Scientist: The target is a CinA C-terminal domain-containing protein from Alphaproteobacteria: MENFTKRLISHCIDRKLSISIAESCTGGMIVSKLISIPGASRVIDCGLTTYSNLSKELFLNVPKNSIHKHGAVSHQVAELMVKGLRNKIKSDLYISITGIAGPNGGSKKKPIGTVYHSFSVFNDKKIITIKKKYTGSRFNIRLNATIFTIKQSYKILYSFI

The starting minibinder is: DDPDDDPRDFILLADDGVHYIFRPTPDGSVIEVIRRTAAGIEPVIVTPEIRRVARLASDALGVPLPPELQ

The two are predicted to dock like this:
């Protein structure tokens, strides 16, 4: 398996790029994996674990009505989490993750393993959101979402720089 | 629920505030892109930016691009 964690951190160091992350279902696993790489302090500006709906409202200014209307696990809320993070801190890449790790909380339309990943690059208004369905245990869902986020972050930065 | 729905969606919120949805065609053979506005679904003008994002979507979803998006 290719180590995208080291590649992402090295790429950001070389290009003087920074990353901020708002996690929900992954619970800080993404930031934890990234900071395991020496030199990550030059890249990671912020990692917030906005696990509850209230924390998304308070710290990321996600409107309560948006969470009520679309659910916390939606492309709309994932986009709003990135927008909220962007308003709080200046970084080159903004990432949000919201999803259903299980064993409870799934529905027919959004089964267990549904995770939305949002990415915003630089000072433009573009946001890419990717809906994935992961399988396995609660841990496997959270782990695979972490791995995908890191891989996809690298690919997005590479494509826009 | 759509019984043929692919759970793999790739959405671009573009600078104009419009959502572009990149997803497999119903037969799953290639990526299609849909422009979704308040007026409904509209044709997509393929720009260099759309091609760049389509390549990201193709890689992320594991579905090839049609010629017009390459």
């Amino acid at each position: 398996m290719e180590n995208f964690t080291k590649r992402l951190i090295s790429h950001c160091i070389d290009r003087k790029l920074s990353i901020s992350i708002a996690e929900s279902c992954t619970g800080g696993m993404i930031v934890s994996k990234l900071i395991s790489i020496p030199g990550a302090s030059r890249v990671i500006d912020c990692g917030l674990t906005t696990y509850s709906n209230l924390s998304k409202e308070l710290f990321l200014n996600v409107p309560k009505n948006s969470i009520h209307k679309h659910g916390a696990v939606s492309h709309q809320v994932a986009e709003l989490m990135v927008k909220g993070l962007r308003n709080k801190i200046k970084s080159d890449l903004y990432i949000s993750i919201t999803g259903i790790a299980g064993p409870n909380g799934g529905s027919k339309k959004k089964p267990i393993g549904t995770v939305y990943h949002s990415f915003s690059v630089f000072n433009d208004k573009k946001i890419i959101t990717i809906k994935k369905k992961y399988t396995g245990s609660r841990f496997n869902i959270r782990l695979n979402a972490t791995i995908f986020t890191i891989k996809q972050s690298y690919k997005i930065l590479y494509s826009f720089i | 629920d759509d019984p043929d729905d692919d759970p793999r969606d790739f959405i671009l919120l573009a600078d104009d505030g419009v959502h572009y949805i990149f997803r497999p065609t119903p037969d799953g053979s290639v990526i299609e892109v849909i422009r979704r506005t308040a007026a409904g679904i509209e044709p997509v003008i393929v720009t260099p930016e759309i091609r760049r994002v389509a390549r990201l979507a193709s890689d992320a979803l594991g579905v090839p691009l049609p010629p017009e998006l390459q």

Colleague: Every structure and binding outcome here is computed from a modeled interface, not measured.

Scientist: If we change the binder's Leu13 to Phe and Asp15 to Pro, does it hold on differently?

Colleague: Its predicted hold weakens. Phe13 reaches more of the target, but Pro15 gives up the salt bridge to target Lys126, and binder His19 loses its hydrogen bond to target Glu79.

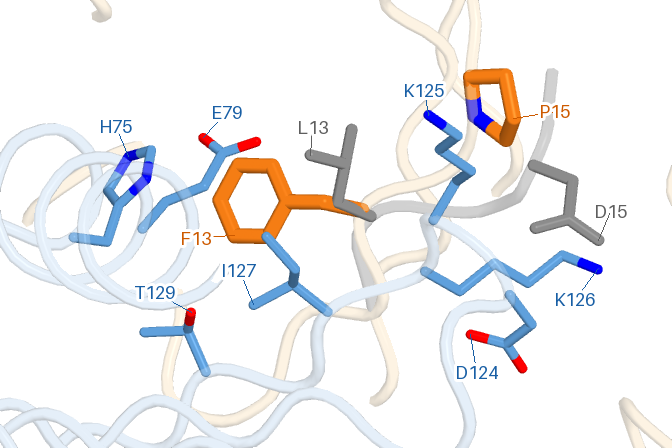
Leu13 to Phe and Asp15 to Pro near target Glu79 and Lys126, with old side chains gray, new ones orange and target residues blue. Only one of the repeated predictions is pictured each time, with dashes for its possible hydrogen bonds; the text follows the consensus of the predictions, so the two can differ.

Scientist: Is Asp9 to Trp with Phe10 to Val worth pursuing?

Colleague: No, predicted binding is worse. Trp9 lies against target Lys131 to Lys133, but position 10 leaves target Ile128 and Ile130. The backbone pairing between binder and target strands slips by one residue.

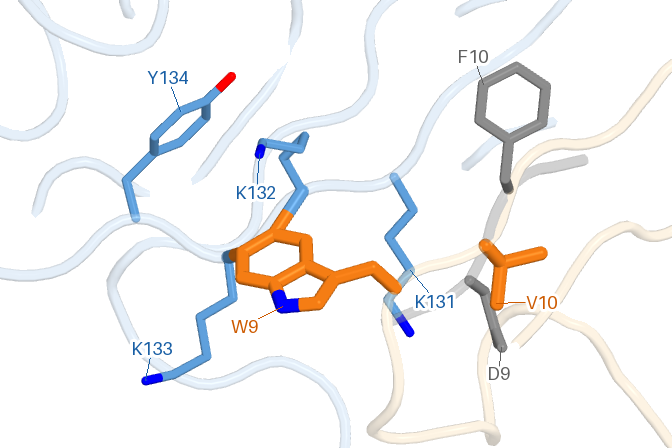
Asp9 to Trp and Phe10 to Val near target Lys131 to Lys133.

Scientist: Where does Arg52 to Tyr with Asp59 to Lys land?

Colleague: Far below the parent, with no reliable predicted placement. Asp59 forms a salt bridge with target Lys155, so a lysine there may be repelled, though Tyr52 could also contribute.

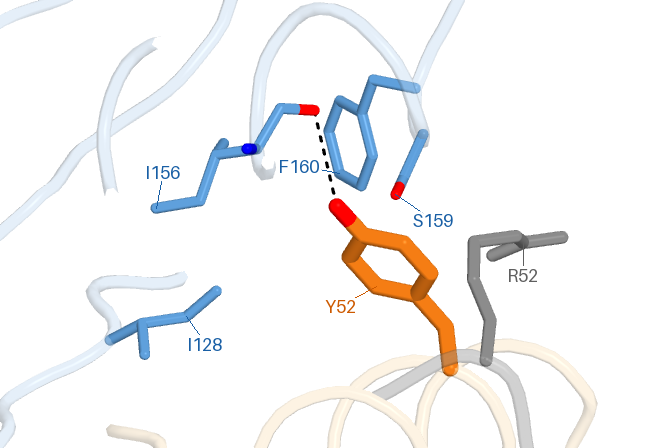
Arg52 to Tyr near target Ser159 and Phe160.

Scientist: Does Asp59 to Asn alone alter the hold?

Colleague: Yes, it is predicted to loosen. Asn59 hydrogen-bonds to target Lys155, but the salt bridge is gone. With the shape so similar, the negative charge seems to matter.

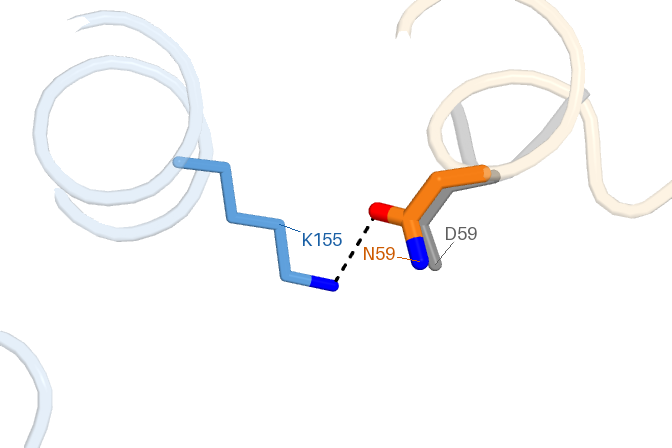
Asp59 to Asn beside target Lys155.

Scientist: Is Asp9 to His with Leu12 to Met promising?

Colleague: No, expected binding drops. His9 keeps the backbone bond to target Lys131, while Met12 only grazes target Lys126, where leucine packed. Removing an acid near lysines may also cost something.

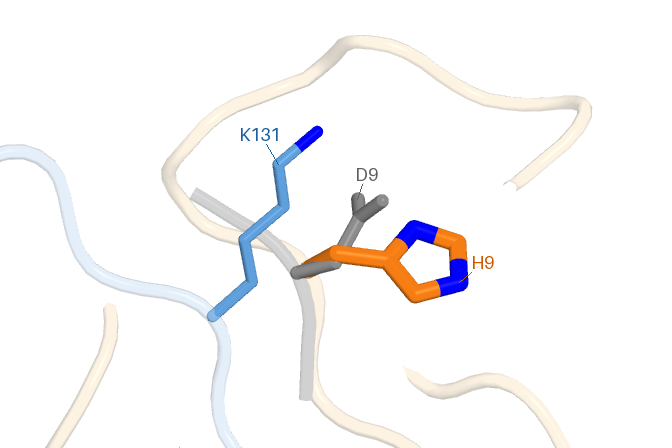
Asp9 to His beside target Lys131.

Scientist: Where do Leu13 to Ile and Glu49 to Met leave us?

Colleague: Far below the parent in predicted binding. Position 13's backbone bond moves from target Ile127 to Thr129, suggesting a displaced strand. Met49 still touches target Lys126 but cannot form glutamate's salt bridge.

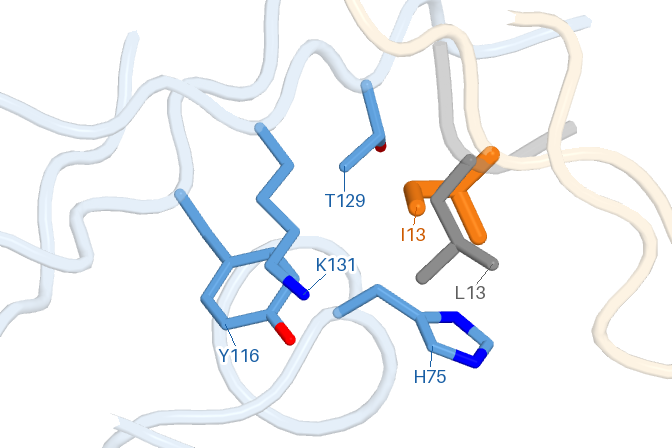
Leu13 to Ile near target His75 and Thr129.

Scientist: With Glu49 to Leu and Arg52 to Gln, does the grip differ?

Colleague: The modeled grip is weaker. Gln52 gains hydrogen bonds to target Ser159, which arginine only brushed, but that apparently does not offset Leu49 losing the salt bridge to target Lys126.

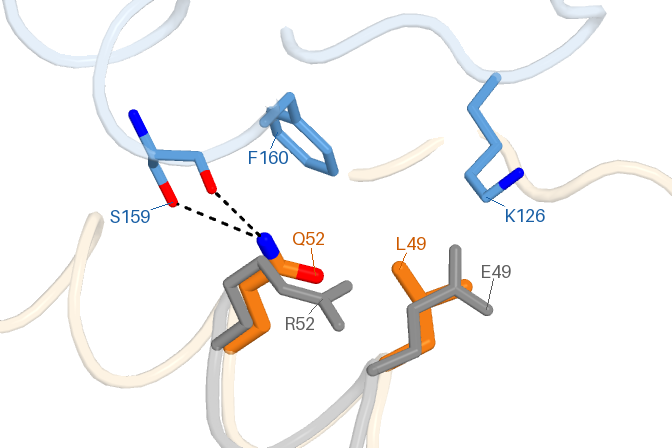
Glu49 to Leu and Arg52 to Gln near target Lys126, Ser159 and Phe160.

Scientist: Is Ile11 to Leu with Leu12 to Gln worth keeping?

Colleague: Yes, it is predicted to bind better and becomes the parent. The binder shifts: Leu11 takes over Phe10's greasy site on target Ile128 and Ile130, while Gln12 inherits Ile11's contacts with target His75 and the Thr129 backbone. Neither change can be credited separately.

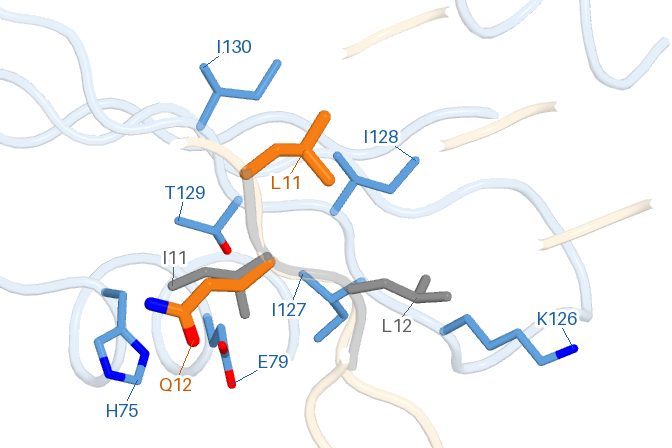
Ile11 to Leu and Leu12 to Gln near target His75, Ile128, Thr129 and Ile130.

Scientist: How does Ala14 to Met with His19 to Gln compare?

Colleague: It falls below the new parent in the predictions. Met14 keeps the backbone bond to target Ile127 and adds packing on target Glu79, but Gln19 drops histidine's hydrogen bond to that glutamate, perhaps a poor trade.

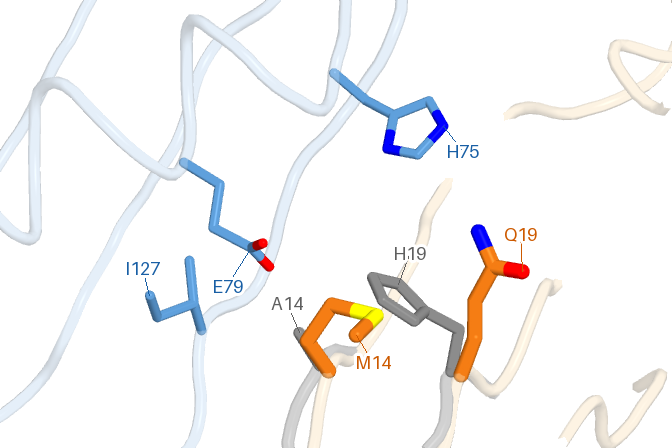
Ala14 to Met and His19 to Gln near target Glu79 and Ile127.

Scientist: Do Asp15 to Glu and Arg52 to Phe affect the hold?

Colleague: Yes, the computed hold weakens. Glu15 still rests on target Lys126. Phe52 covers target Ser159 as well as Phe160, but binder Leu56 loses contact with Phe160, so the ring may merely displace a neighbor.

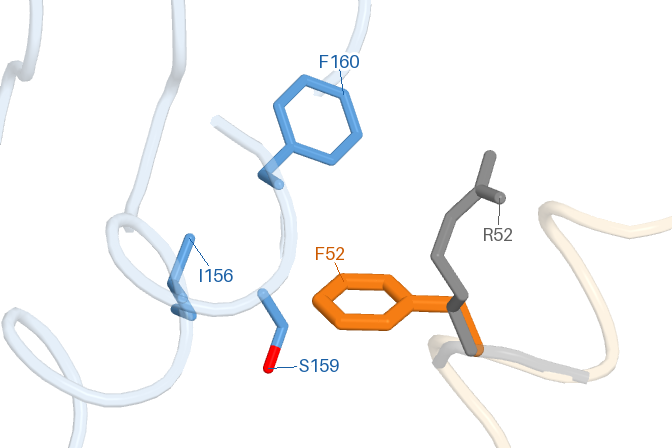
Arg52 to Phe near target Ser159 and Phe160.

Scientist: Is Leu11 to Asn with Ala60 to Ile worth pursuing?

Colleague: No, predicted binding is far worse, and no dependable complex emerges. Polar asparagine probably suits target Ile128 and Ile130 poorly, and isoleucine may crowd target Phe148, where alanine fits.

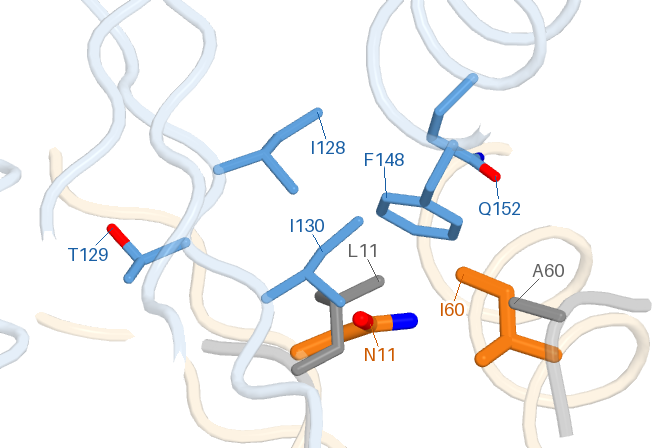
Leu11 to Asn and Ala60 to Ile near target Ile128, Ile130 and Phe148.

Scientist: Where does Phe10 to Ile land?

Colleague: Above the parent in predicted binding, so it carries forward. Ile10 keeps the backbone bond to target Lys131 but sheds the ring's packing on target Ile130 and Lys132. Binder Pro3 and Asp4 now reach target His75, so the gain may be indirect, through the binder's N-terminal loop.

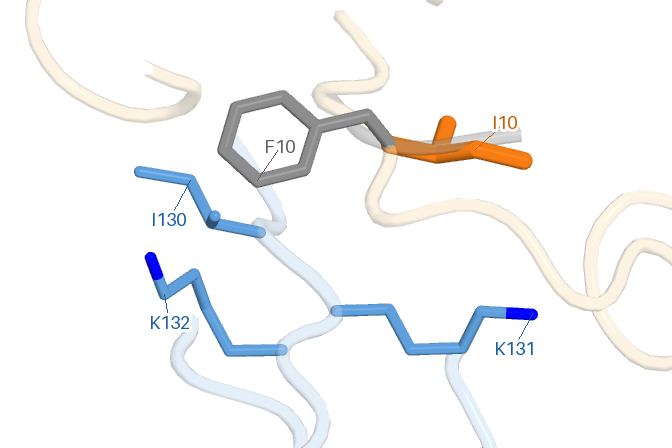
Phe10 to Ile near target Ile130, Lys131 and Lys132.

Scientist: Does Asp15 to Pro by itself change the grip?

Colleague: Yes, the predicted loss is large. Pro15 still touches target Lys126, but binder Pro3 leaves target His75 and binder Gln12 stops bonding to target Glu79. Proline lacks both the charge and a backbone NH, and may distort the strand.

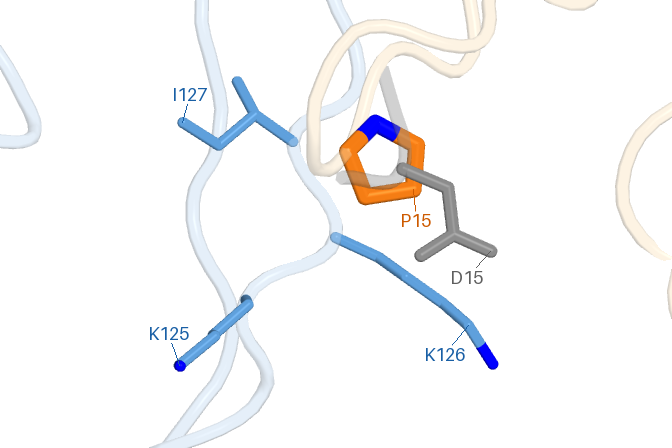
Asp15 to Pro beside target Lys126.

Scientist: Is Arg8 to Tyr with Val53 to Phe useful?

Colleague: No, modeled binding is worse. Both rings add packing, Tyr8 on target Lys133 and Phe53 on target Lys126, Ile128 and Phe160. However, binder Pro3 and Asp4 lose contact with target His75 and Lys110 respectively, which may outweigh it.

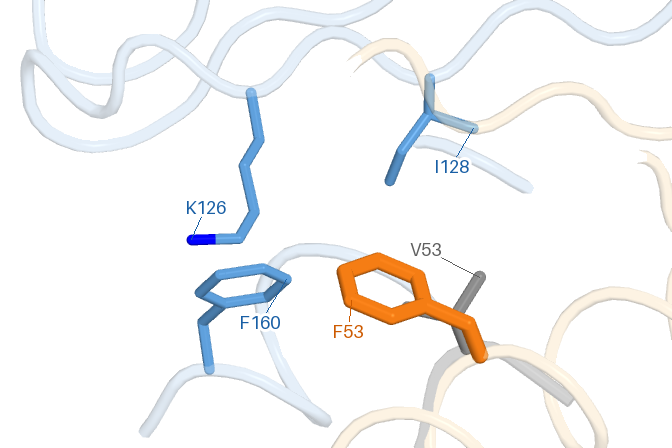
Val53 to Phe near target Lys126, Ile128 and Phe160.

Scientist: Where does Asp4 to Gln with Leu56 to Gln rank?

Colleague: Far below the parent, by prediction. Gln4 loses aspartate's hydrogen bonds to target His75 and Tyr116. Gln56 gains hydrogen bonds, but puts a polar group against target Ile156, where leucine packed. Either could be responsible.

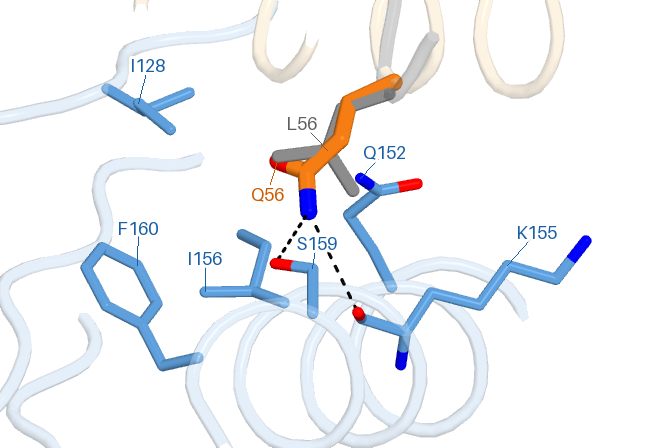
Leu56 to Gln near target Lys155, Ile156 and Ser159.

Scientist: If we change Gln12 to Ile and Glu42 to Gln, does the hold differ?

Colleague: Yes, it is predicted to improve, and both carry forward. Ile12 trades a hydrogen bond to target Glu79 for packing on target His75, keeping the backbone bond to target Thr129. Its branched side chain generally suits strands. Position 42 has no lasting target contact either way, though an effect of its charge remains possible.

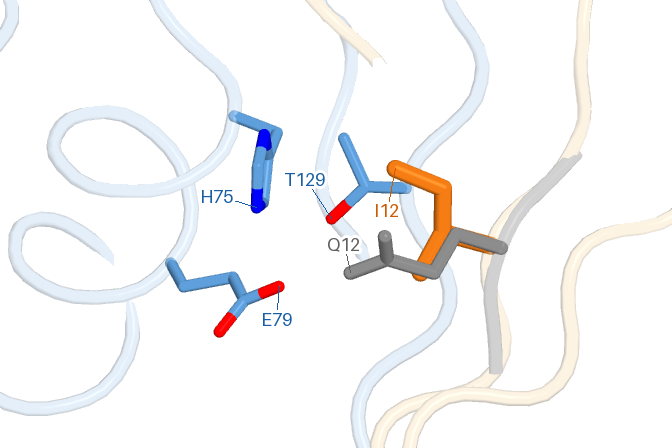
Gln12 to Ile near target His75, Glu79 and Thr129.

Scientist: Which design is best overall?

Colleague: That mutant, with Ile10, Leu11, Ile12 and Gln42. Its modeled interface is confident, and its predicted binding is far better than the start's: DDPDDDPRDILILADDGVHYIFRPTPDGSVIEVIRRTAAGIQPVIVTPEIRRVARLASDALGVPLPPELQ

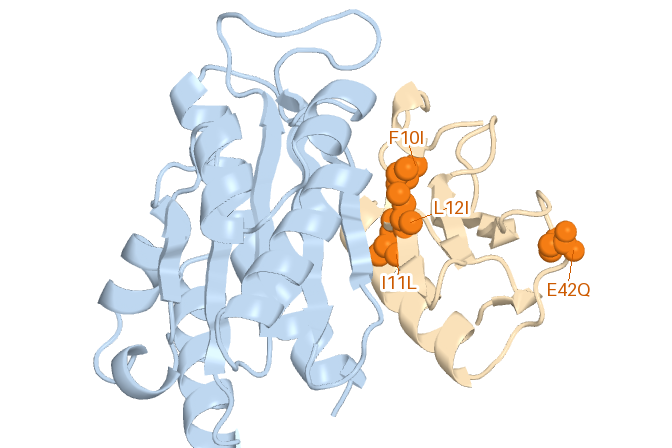
The final complex, with target pale blue, binder pale orange and changed side chains as orange spheres.

Scientist: So what does this target want from a binder?

Colleague: The predictions favor a strand whose positions 10, 12 and 14 pair with the backbone of target Lys131, Thr129 and Ile127. They prefer Ile over Phe at 10, with hydrophobic Leu11 on target Ile128 and Ile130, and Ile12 on target His75. On the binder's helix, they favor nonpolar Leu56 against target Ile156 and small Ala60 against target Phe148.

Around that core, they favor acids facing target lysines, most clearly Asp59 at Lys155, and probably Glu49 and Asp15 at Lys126. Binder Asp4 supplies hydrogen bonds to target His75 and Tyr116, and binder His19 to target Glu79.

They disfavor proline at 15 and losing the charge at 59. Polar residues at 11 or 56 and aromatic rings at 52 or 53 also look risky, though those appear only alongside other changes.